# A nanobody against an S1 motif domain from Mycoplasmopsis

The binder covered a surface built mostly of strands on an S1 motif domain-containing protein from Mycoplasmopsis. Valine and leucine side chains lay there among serines, asparagines and charged residues, with loops and a short helix nearby. All structures and outcomes below came from computational prediction, and none was checked by experiment.

Target sequence, possibly one domain of the protein: MQKKGDICYGKIVSISKKNLVVKSTRGRLFSIPFSKVTDWKKKDLTKEFIVGEKINFVIEEFNKENAIGNFKLLHPLFSRSPFTAKIIETKHGFETLKNSIEIDNQND

Starting nanobody: DVQLQASGGGSVQAGGSLRLSCVASQNIFSKSLSGWYRQVPGSQRERVALILNTETDYAGSVEGRFTISRDNAKNSIYLQMNNLKPEDSAVYYCRAINDGTYWGQGTQVTVSS

The two are predicted to dock like this:
Amino acid sequence: MQKKGDICYGKIVSISKKNLVVKSTRGRLFSIPFSKVTDWKKKDLTKEFIVGEKINFVIEEFNKENAIGNFKLLHPLFSRSPFTAKIIETKHGFETLKNSIEIDNQND
Amino acid sequence: DVQLQASGGGSVQAGGSLRLSCVASQNIFSKSLSGWYRQVPGSQRERVALILNTETDYAGSVEGRFTISRDNAKNSIYLQMNNLKPEDSAVYYCRAINDGTYWGQGTQVTVSS
């Protein structure tokens, strides 16, 4: 059902300097380690987030053993590489990004 | 360095109960996503029950039968397993997740029909 790459929504239930723990809308507890929250080594997660806050993230791993999320993939201000579109280098350069933009007309 | 020691496994007939205990050498369960996992040889290790603060998270196959709890004063988590089935037979492991992950040694649970 849910798999790697899906966008997941949940509520923060615990914040430490090392990770976030988020309870998804389906009730599963996800861990989001610091390195998947932000690239900014000096950021203090306990000052950036509030328990009870609703967030979204990308599922990084979801199997019988683990549920791990990635926040920075959806939140450019938290990443050194804010452009995370899946650009596949081709002879023409931008075809993958262009196709993603043109498909978006149905989902708003 | 944190060490986790799991205990309480054993053999029991179907319908029976067991209580697993996991003690940590330091206070780690109070601030860590922690819980129990199990593994049958040849299969992927699977989540059984997780606890963090007042939040719990159970695998569907054990919900209503198993209860996880924590005693911060004893640096311990527990798994009360009721109405055991042969399918619950596995090696059970405790785990704590914070910056890294800590695993206990396994304790065998065997449920006979």

Residues are numbered sequentially along each chain, not by an antibody scheme. Every replacement was made in the binder, and each variant was built on and compared with the best design so far.

## CDR2 and CDR3 along the strands and loops

D57L, in CDR2, was predicted to weaken binding greatly. The aspartate had rested against target R28 and L29, forming a salt bridge with R28 and a hydrogen bond to the L29 backbone. Leucine can make neither polar interaction, which may explain why the variant could not be docked reliably.

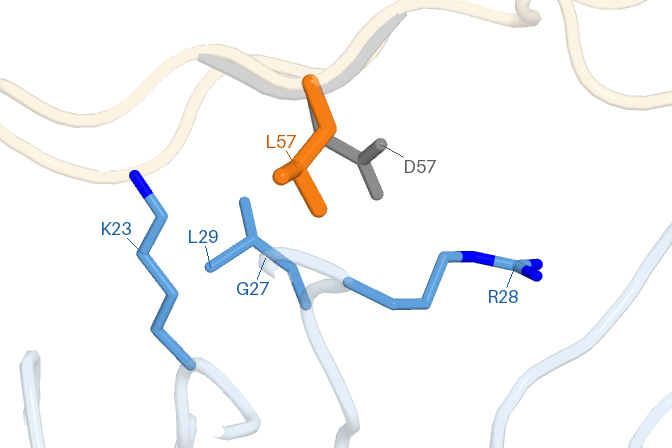
D57L laid onto the earlier pose near target K23, G27, R28 and L29, with the old side chain gray, the new one orange and target residues blue. In every panel, a dashed line is a polar contact in that particular model; the text goes by what most predictions agree on, which may be fewer bonds.

With D99F in CDR3, the modelled interaction became far weaker. D99 had lain against target K18, and the variant had no dependable placement. A large, neutral ring was probably a poor substitute for a small acid in these polar surroundings.

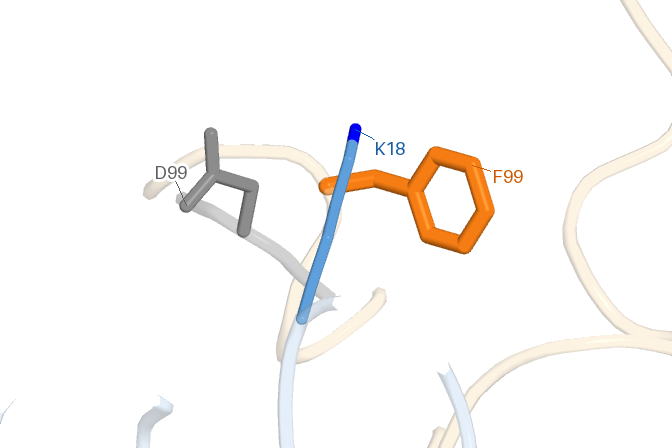
D99F laid onto the earlier pose beside target K18.

T56H, in CDR2, left predicted binding essentially unchanged. The threonine had only grazed target K23, and the histidine made no consistent contact with the target, so this side chain seemed to contribute little. The replacement was not kept.

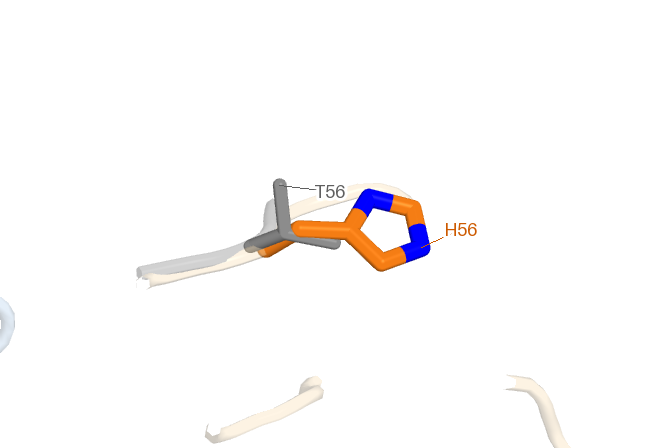
T56H, with no target residue close enough to be drawn.

L52Y, also in CDR2, was predicted to impair binding severely. L52 had sat against target S14 and V21, where a branched aliphatic side chain could cover the valine. With tyrosine the binding mode became uncertain, perhaps because the longer, rigid ring did not fit.

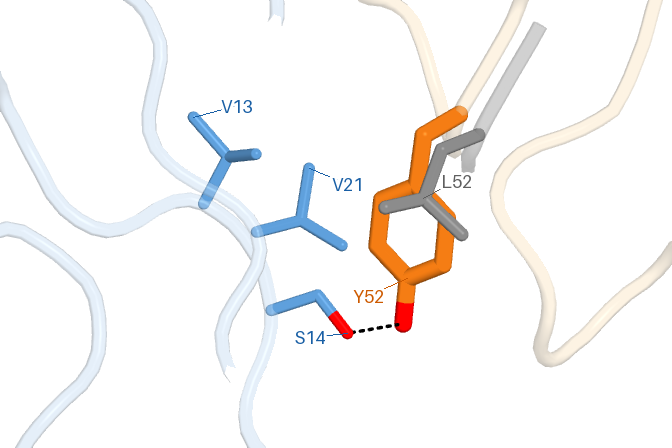
L52Y near target V13, S14 and V21.

The modelled interaction was much weaker with L52F. No reliable arrangement took the place of the leucine's contacts with target S14 and V21. Since phenylalanine lacks tyrosine's hydroxyl, the two results pointed to the size or shape of the ring as the likely difficulty.

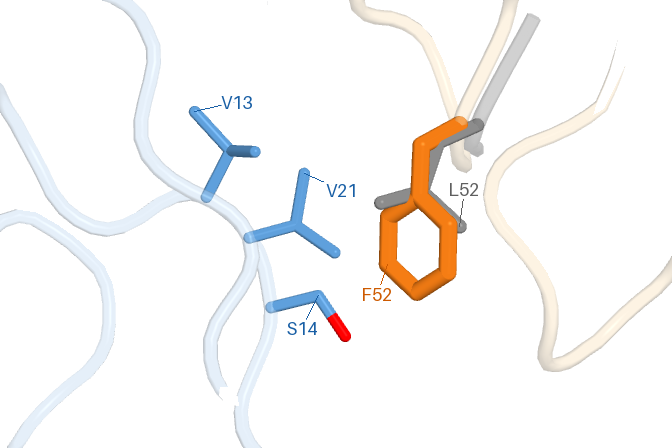
L52F near target V13, S14 and V21.

R95M, at the base of CDR3, brought a large drop in predicted binding. The arginine had formed a hydrogen bond with target N66. Methionine offers a long, flexible chain but no hydrogen-bond donor or charge, and the variant did not settle convincingly on the target.

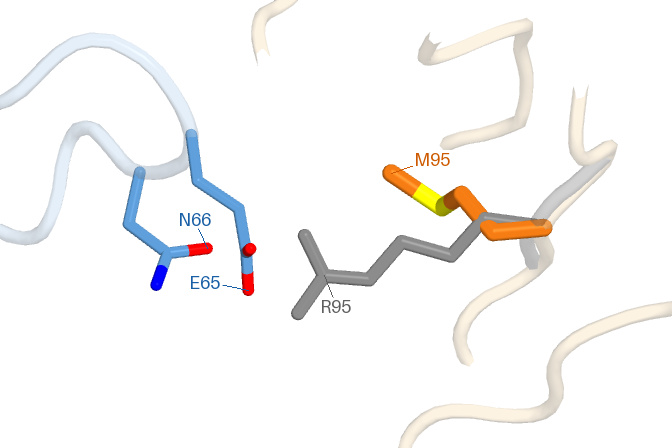
R95M laid onto the earlier pose near target E65 and N66.

## CDR1 and CDR2 over the strand surface

D57N was predicted to weaken binding. Asparagine stayed against target L29 and hydrogen-bonded to the G27 backbone, but lost the R28 salt bridge and the bond to the L29 backbone. Elsewhere, binder L50 met target L29, binder R95 bonded to the backbone of target E65, and binder N98 made a backbone hydrogen bond to target N19. These gains did not compensate, suggesting that the negative charge mattered.

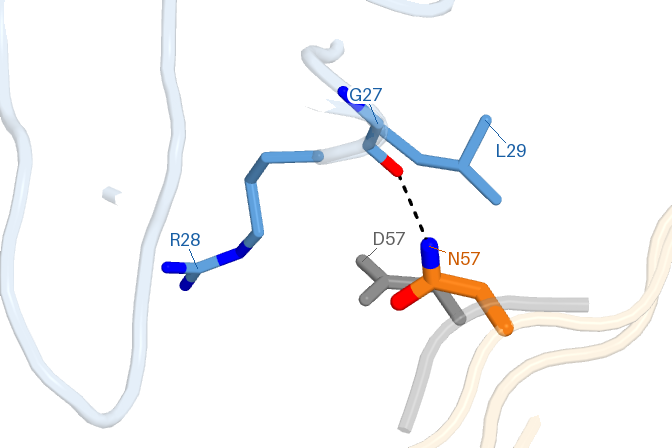
D57N near target G27, R28 and L29.

Predicted binding fell steeply with L33K in CDR1. L33 had covered target V21, a natural hydrophobic pairing. Lysine would bring a charge to that nonpolar spot, a plausible reason why no trustworthy complex emerged.

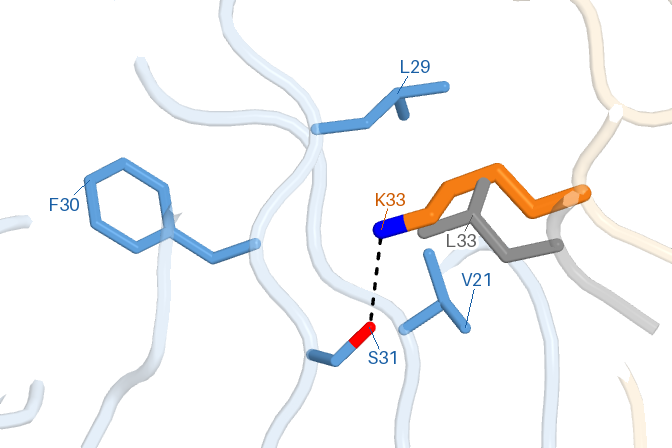
L33K near target V21, L29, F30 and S31.

E55W, in CDR2, made the modelled interaction far weaker. The glutamate had touched target V13 and formed a salt bridge with K23. Tryptophan gave up that pairing, and its bulky double ring may have been hard to accommodate. The variant's position on the target was left unresolved.

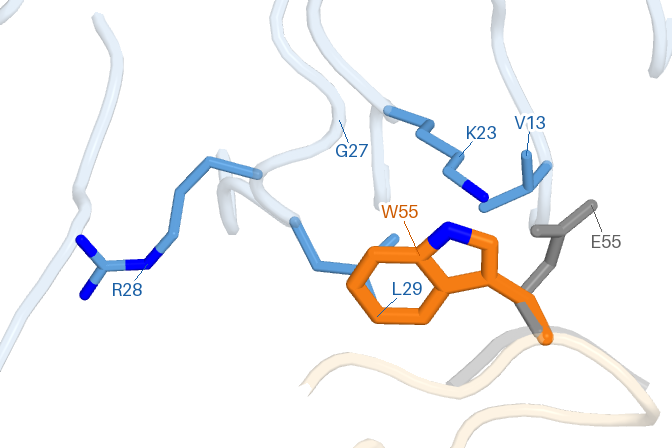
E55W laid onto the earlier pose near target V13, K23, G27, R28 and L29.

L50H, in CDR2, was predicted to impair binding. Leucine and histidine both only brushed target L29, while binder E55 gained contact with target K23 and binder T56 made a backbone hydrogen bond to it. These contacts did not explain the decline.

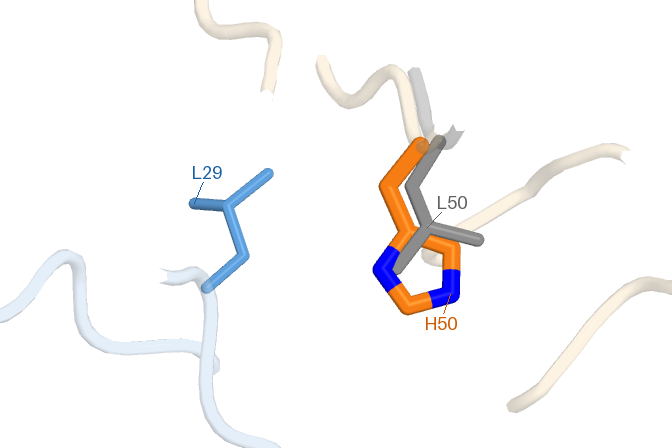
L50H beside target L29.

For D57S, the prediction was much weaker binding. Serine is polar, but too short and uncharged to reproduce the aspartate's salt bridge with target R28, and no stable placement was found. Every substitute tried here had removed the charge and lost ground, with asparagine, the closest in shape, losing least.

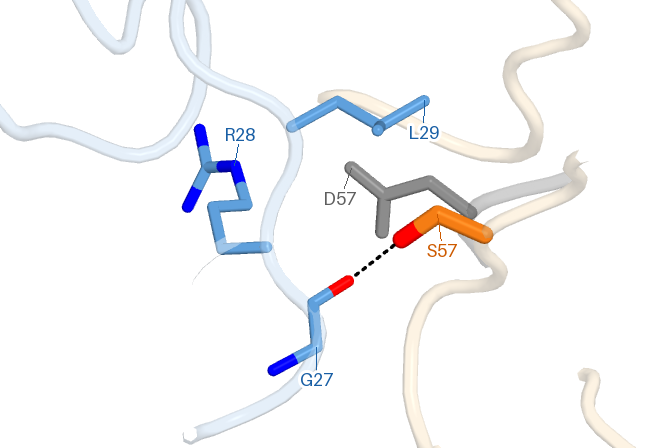
D57S near target G27, R28 and L29.

The modelled interaction weakened sharply with E55R. Reversing the charge removed the salt bridge with target K23 and would have set a positive group near that lysine. Repulsion may account for the lack of a well-defined complex.

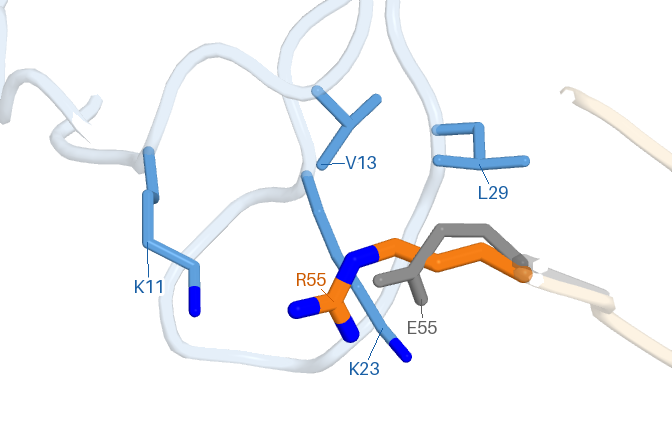
E55R laid onto the earlier pose near target K11, V13, K23 and L29.

## CDR3 by the target loop and CDR2 by the strands

R95Q was predicted to impair binding heavily. Glutamine can donate hydrogen bonds, yet the arginine's bond to target N66 gave way to an uncertain docking. Taken with methionine, this suggested a need for arginine's reach or its charge, with the acidic target E65 nearby.

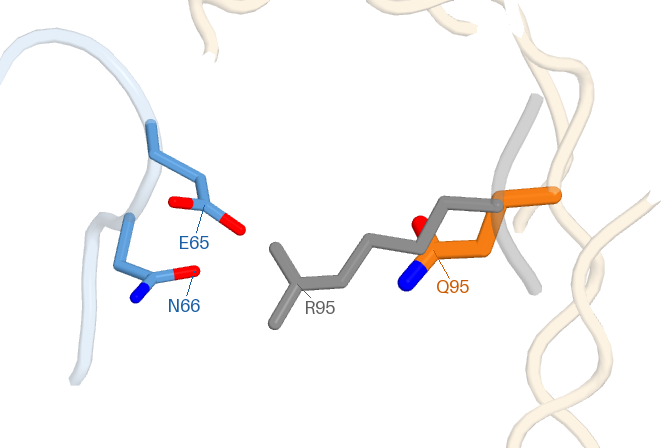
R95Q near target E65 and N66.

E55Y was predicted to strengthen binding. Tyrosine gave up the salt bridge with target K23 but kept contact with V13 and spread onto S14 and L29. Binder K31 and L52 gained backbone hydrogen bonds to target S16 and S14, respectively, and binder L50 settled against target L29. Meanwhile, binder R47 and D57 stopped packing against target R28, and R47 lost its backbone bond with target K64.

A single flat ring apparently suited the V13 and L29 patch well enough to outweigh those losses. Given the tryptophan result, aromatic character alone was insufficient. This variant became the best design so far, and Y55 was carried forward.

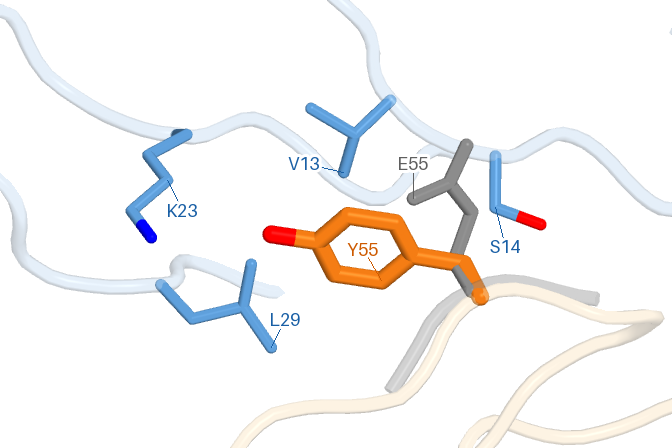
E55Y near target V13, S14, K23 and L29, with the old binder laid onto the new pose.

## CDR3 and CDR1 around the target's K18 loop

D99N, made with Y55 in place, greatly weakened the modelled interaction. In this background D99 lay against target S35 in the helix, hydrogen-bonding to both its side chain and its backbone. Asparagine is almost the same size, yet gave no reliable complex. As with phenylalanine, the loss of the carboxylate, a strong hydrogen-bond acceptor, was a likely cause.

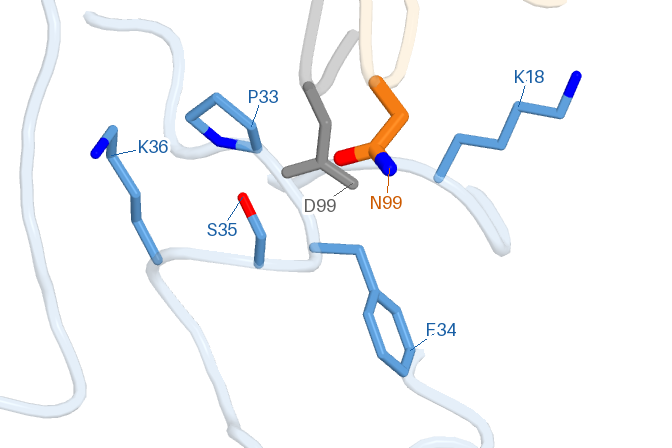
D99N near target K18, P33, F34, S35 and K36.

L33I was predicted to weaken binding by a wide margin. L33 had been in contact with target V21 and S31, and the variant could not be placed with any certainty. Isoleucine is similarly hydrophobic but branches closer to the backbone, so this site seemed to depend on shape as well as nonpolar character.

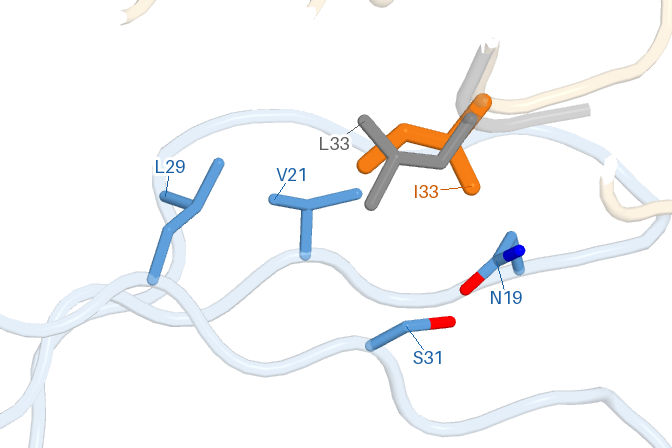
L33I laid onto the earlier pose near target N19, V21, L29 and S31.

With N98D in CDR3, the modelled interaction grew stronger. The asparagine had only skimmed target K18, N19 and P33, whereas aspartate lay against K18 and formed a salt bridge with it. Binder L33 also gained a backbone hydrogen bond to target N19. Adding a complementary charge with almost no change in size probably turned a loose contact into an anchor. D98 was kept alongside Y55 in the new best design so far.

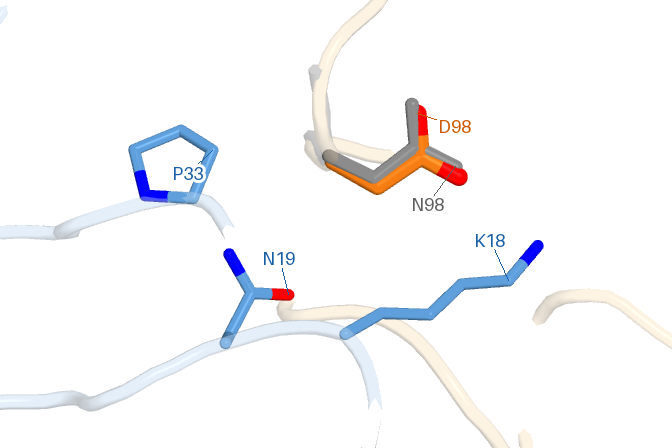
N98D near target K18, N19 and P33.

D98Y was predicted to impair binding severely. Tyrosine lost the salt bridge with target K18 and touched S16 instead. The backbone hydrogen bonds from binder K31, L33 and L52 to target S16, N19 and S14 all disappeared. Binder Q44 gained a hydrogen bond to target N63, and binder R47 and Y55 met target R28 and K23, respectively, but this did not make up the difference. The ring seemed to have shifted the binder out of its fit along the strands, and D98 was retained.

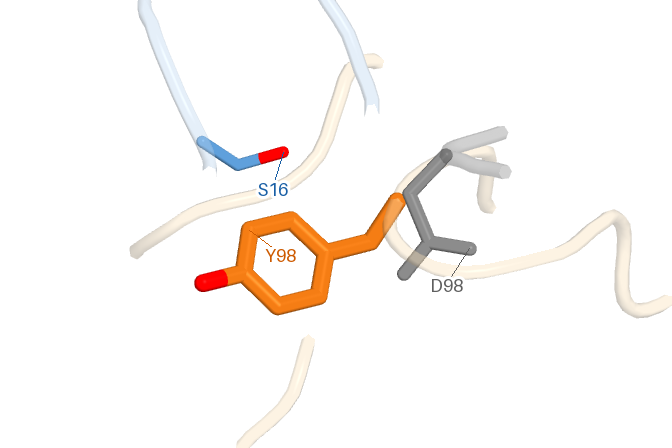
D98Y beside target S16, with the old binder laid onto the new pose.

## The whole interface

The best design overall carried E55Y and N98D. It was predicted to bind far more strongly than the starting nanobody, and its interface was modelled with confidence.

Final nanobody: DVQLQASGGGSVQAGGSLRLSCVASQNIFSKSLSGWYRQVPGSQRERVALILNTYTDYAGSVEGRFTISRDNAKNSIYLQMNNLKPEDSAVYYCRAIDDGTYWGQGTQVTVSS

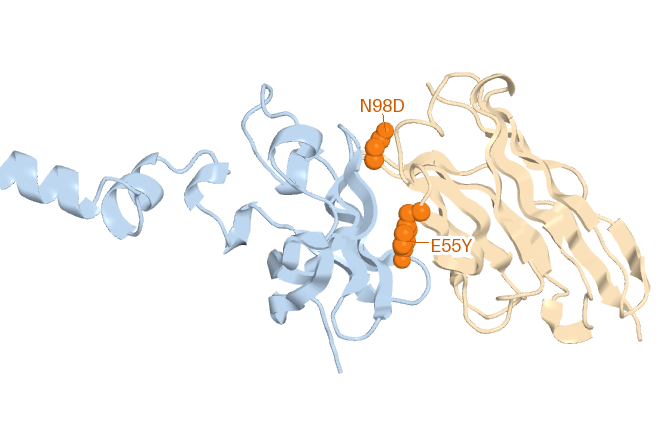
The final complex, with the target pale blue, the binder pale orange and the side chains that differ from the start as orange spheres.

On the strands, the predictions favored closely fitted side chains: leucines at binder positions 33 and 52 over target V21, leucine at 50 beside target L29, and tyrosine at 55 across target V13, S14 and L29. Backbone hydrogen bonds from binder K31, L33 and L52 accompanied this packing, and binder N53 bonded to target S14 and the I15 backbone.

Around that center, they favored charged groups with specific partners. Binder D57 paired with target K23 in the final model, having begun with R28, while D98 paired with target K18 and D99 hydrogen-bonded to target S35. Binder R95 reached target N66 and the E65 backbone. Framework Y37, R45 and W103 surrounded target E65, with R45 forming a salt bridge, though these positions were not varied.

The predictions argued against rings at binder positions 52, 98 and 99, histidine at 50, lysine or isoleucine at 33, and tryptophan or arginine at 55. They also disfavored removing the charge at 57, 95, 98 or 99, even with a similar polar side chain. Overall, they favored a snug, mostly nonpolar fit on the strands, bordered by aspartates facing the target's lysines and helix and by arginines at its E65 loop.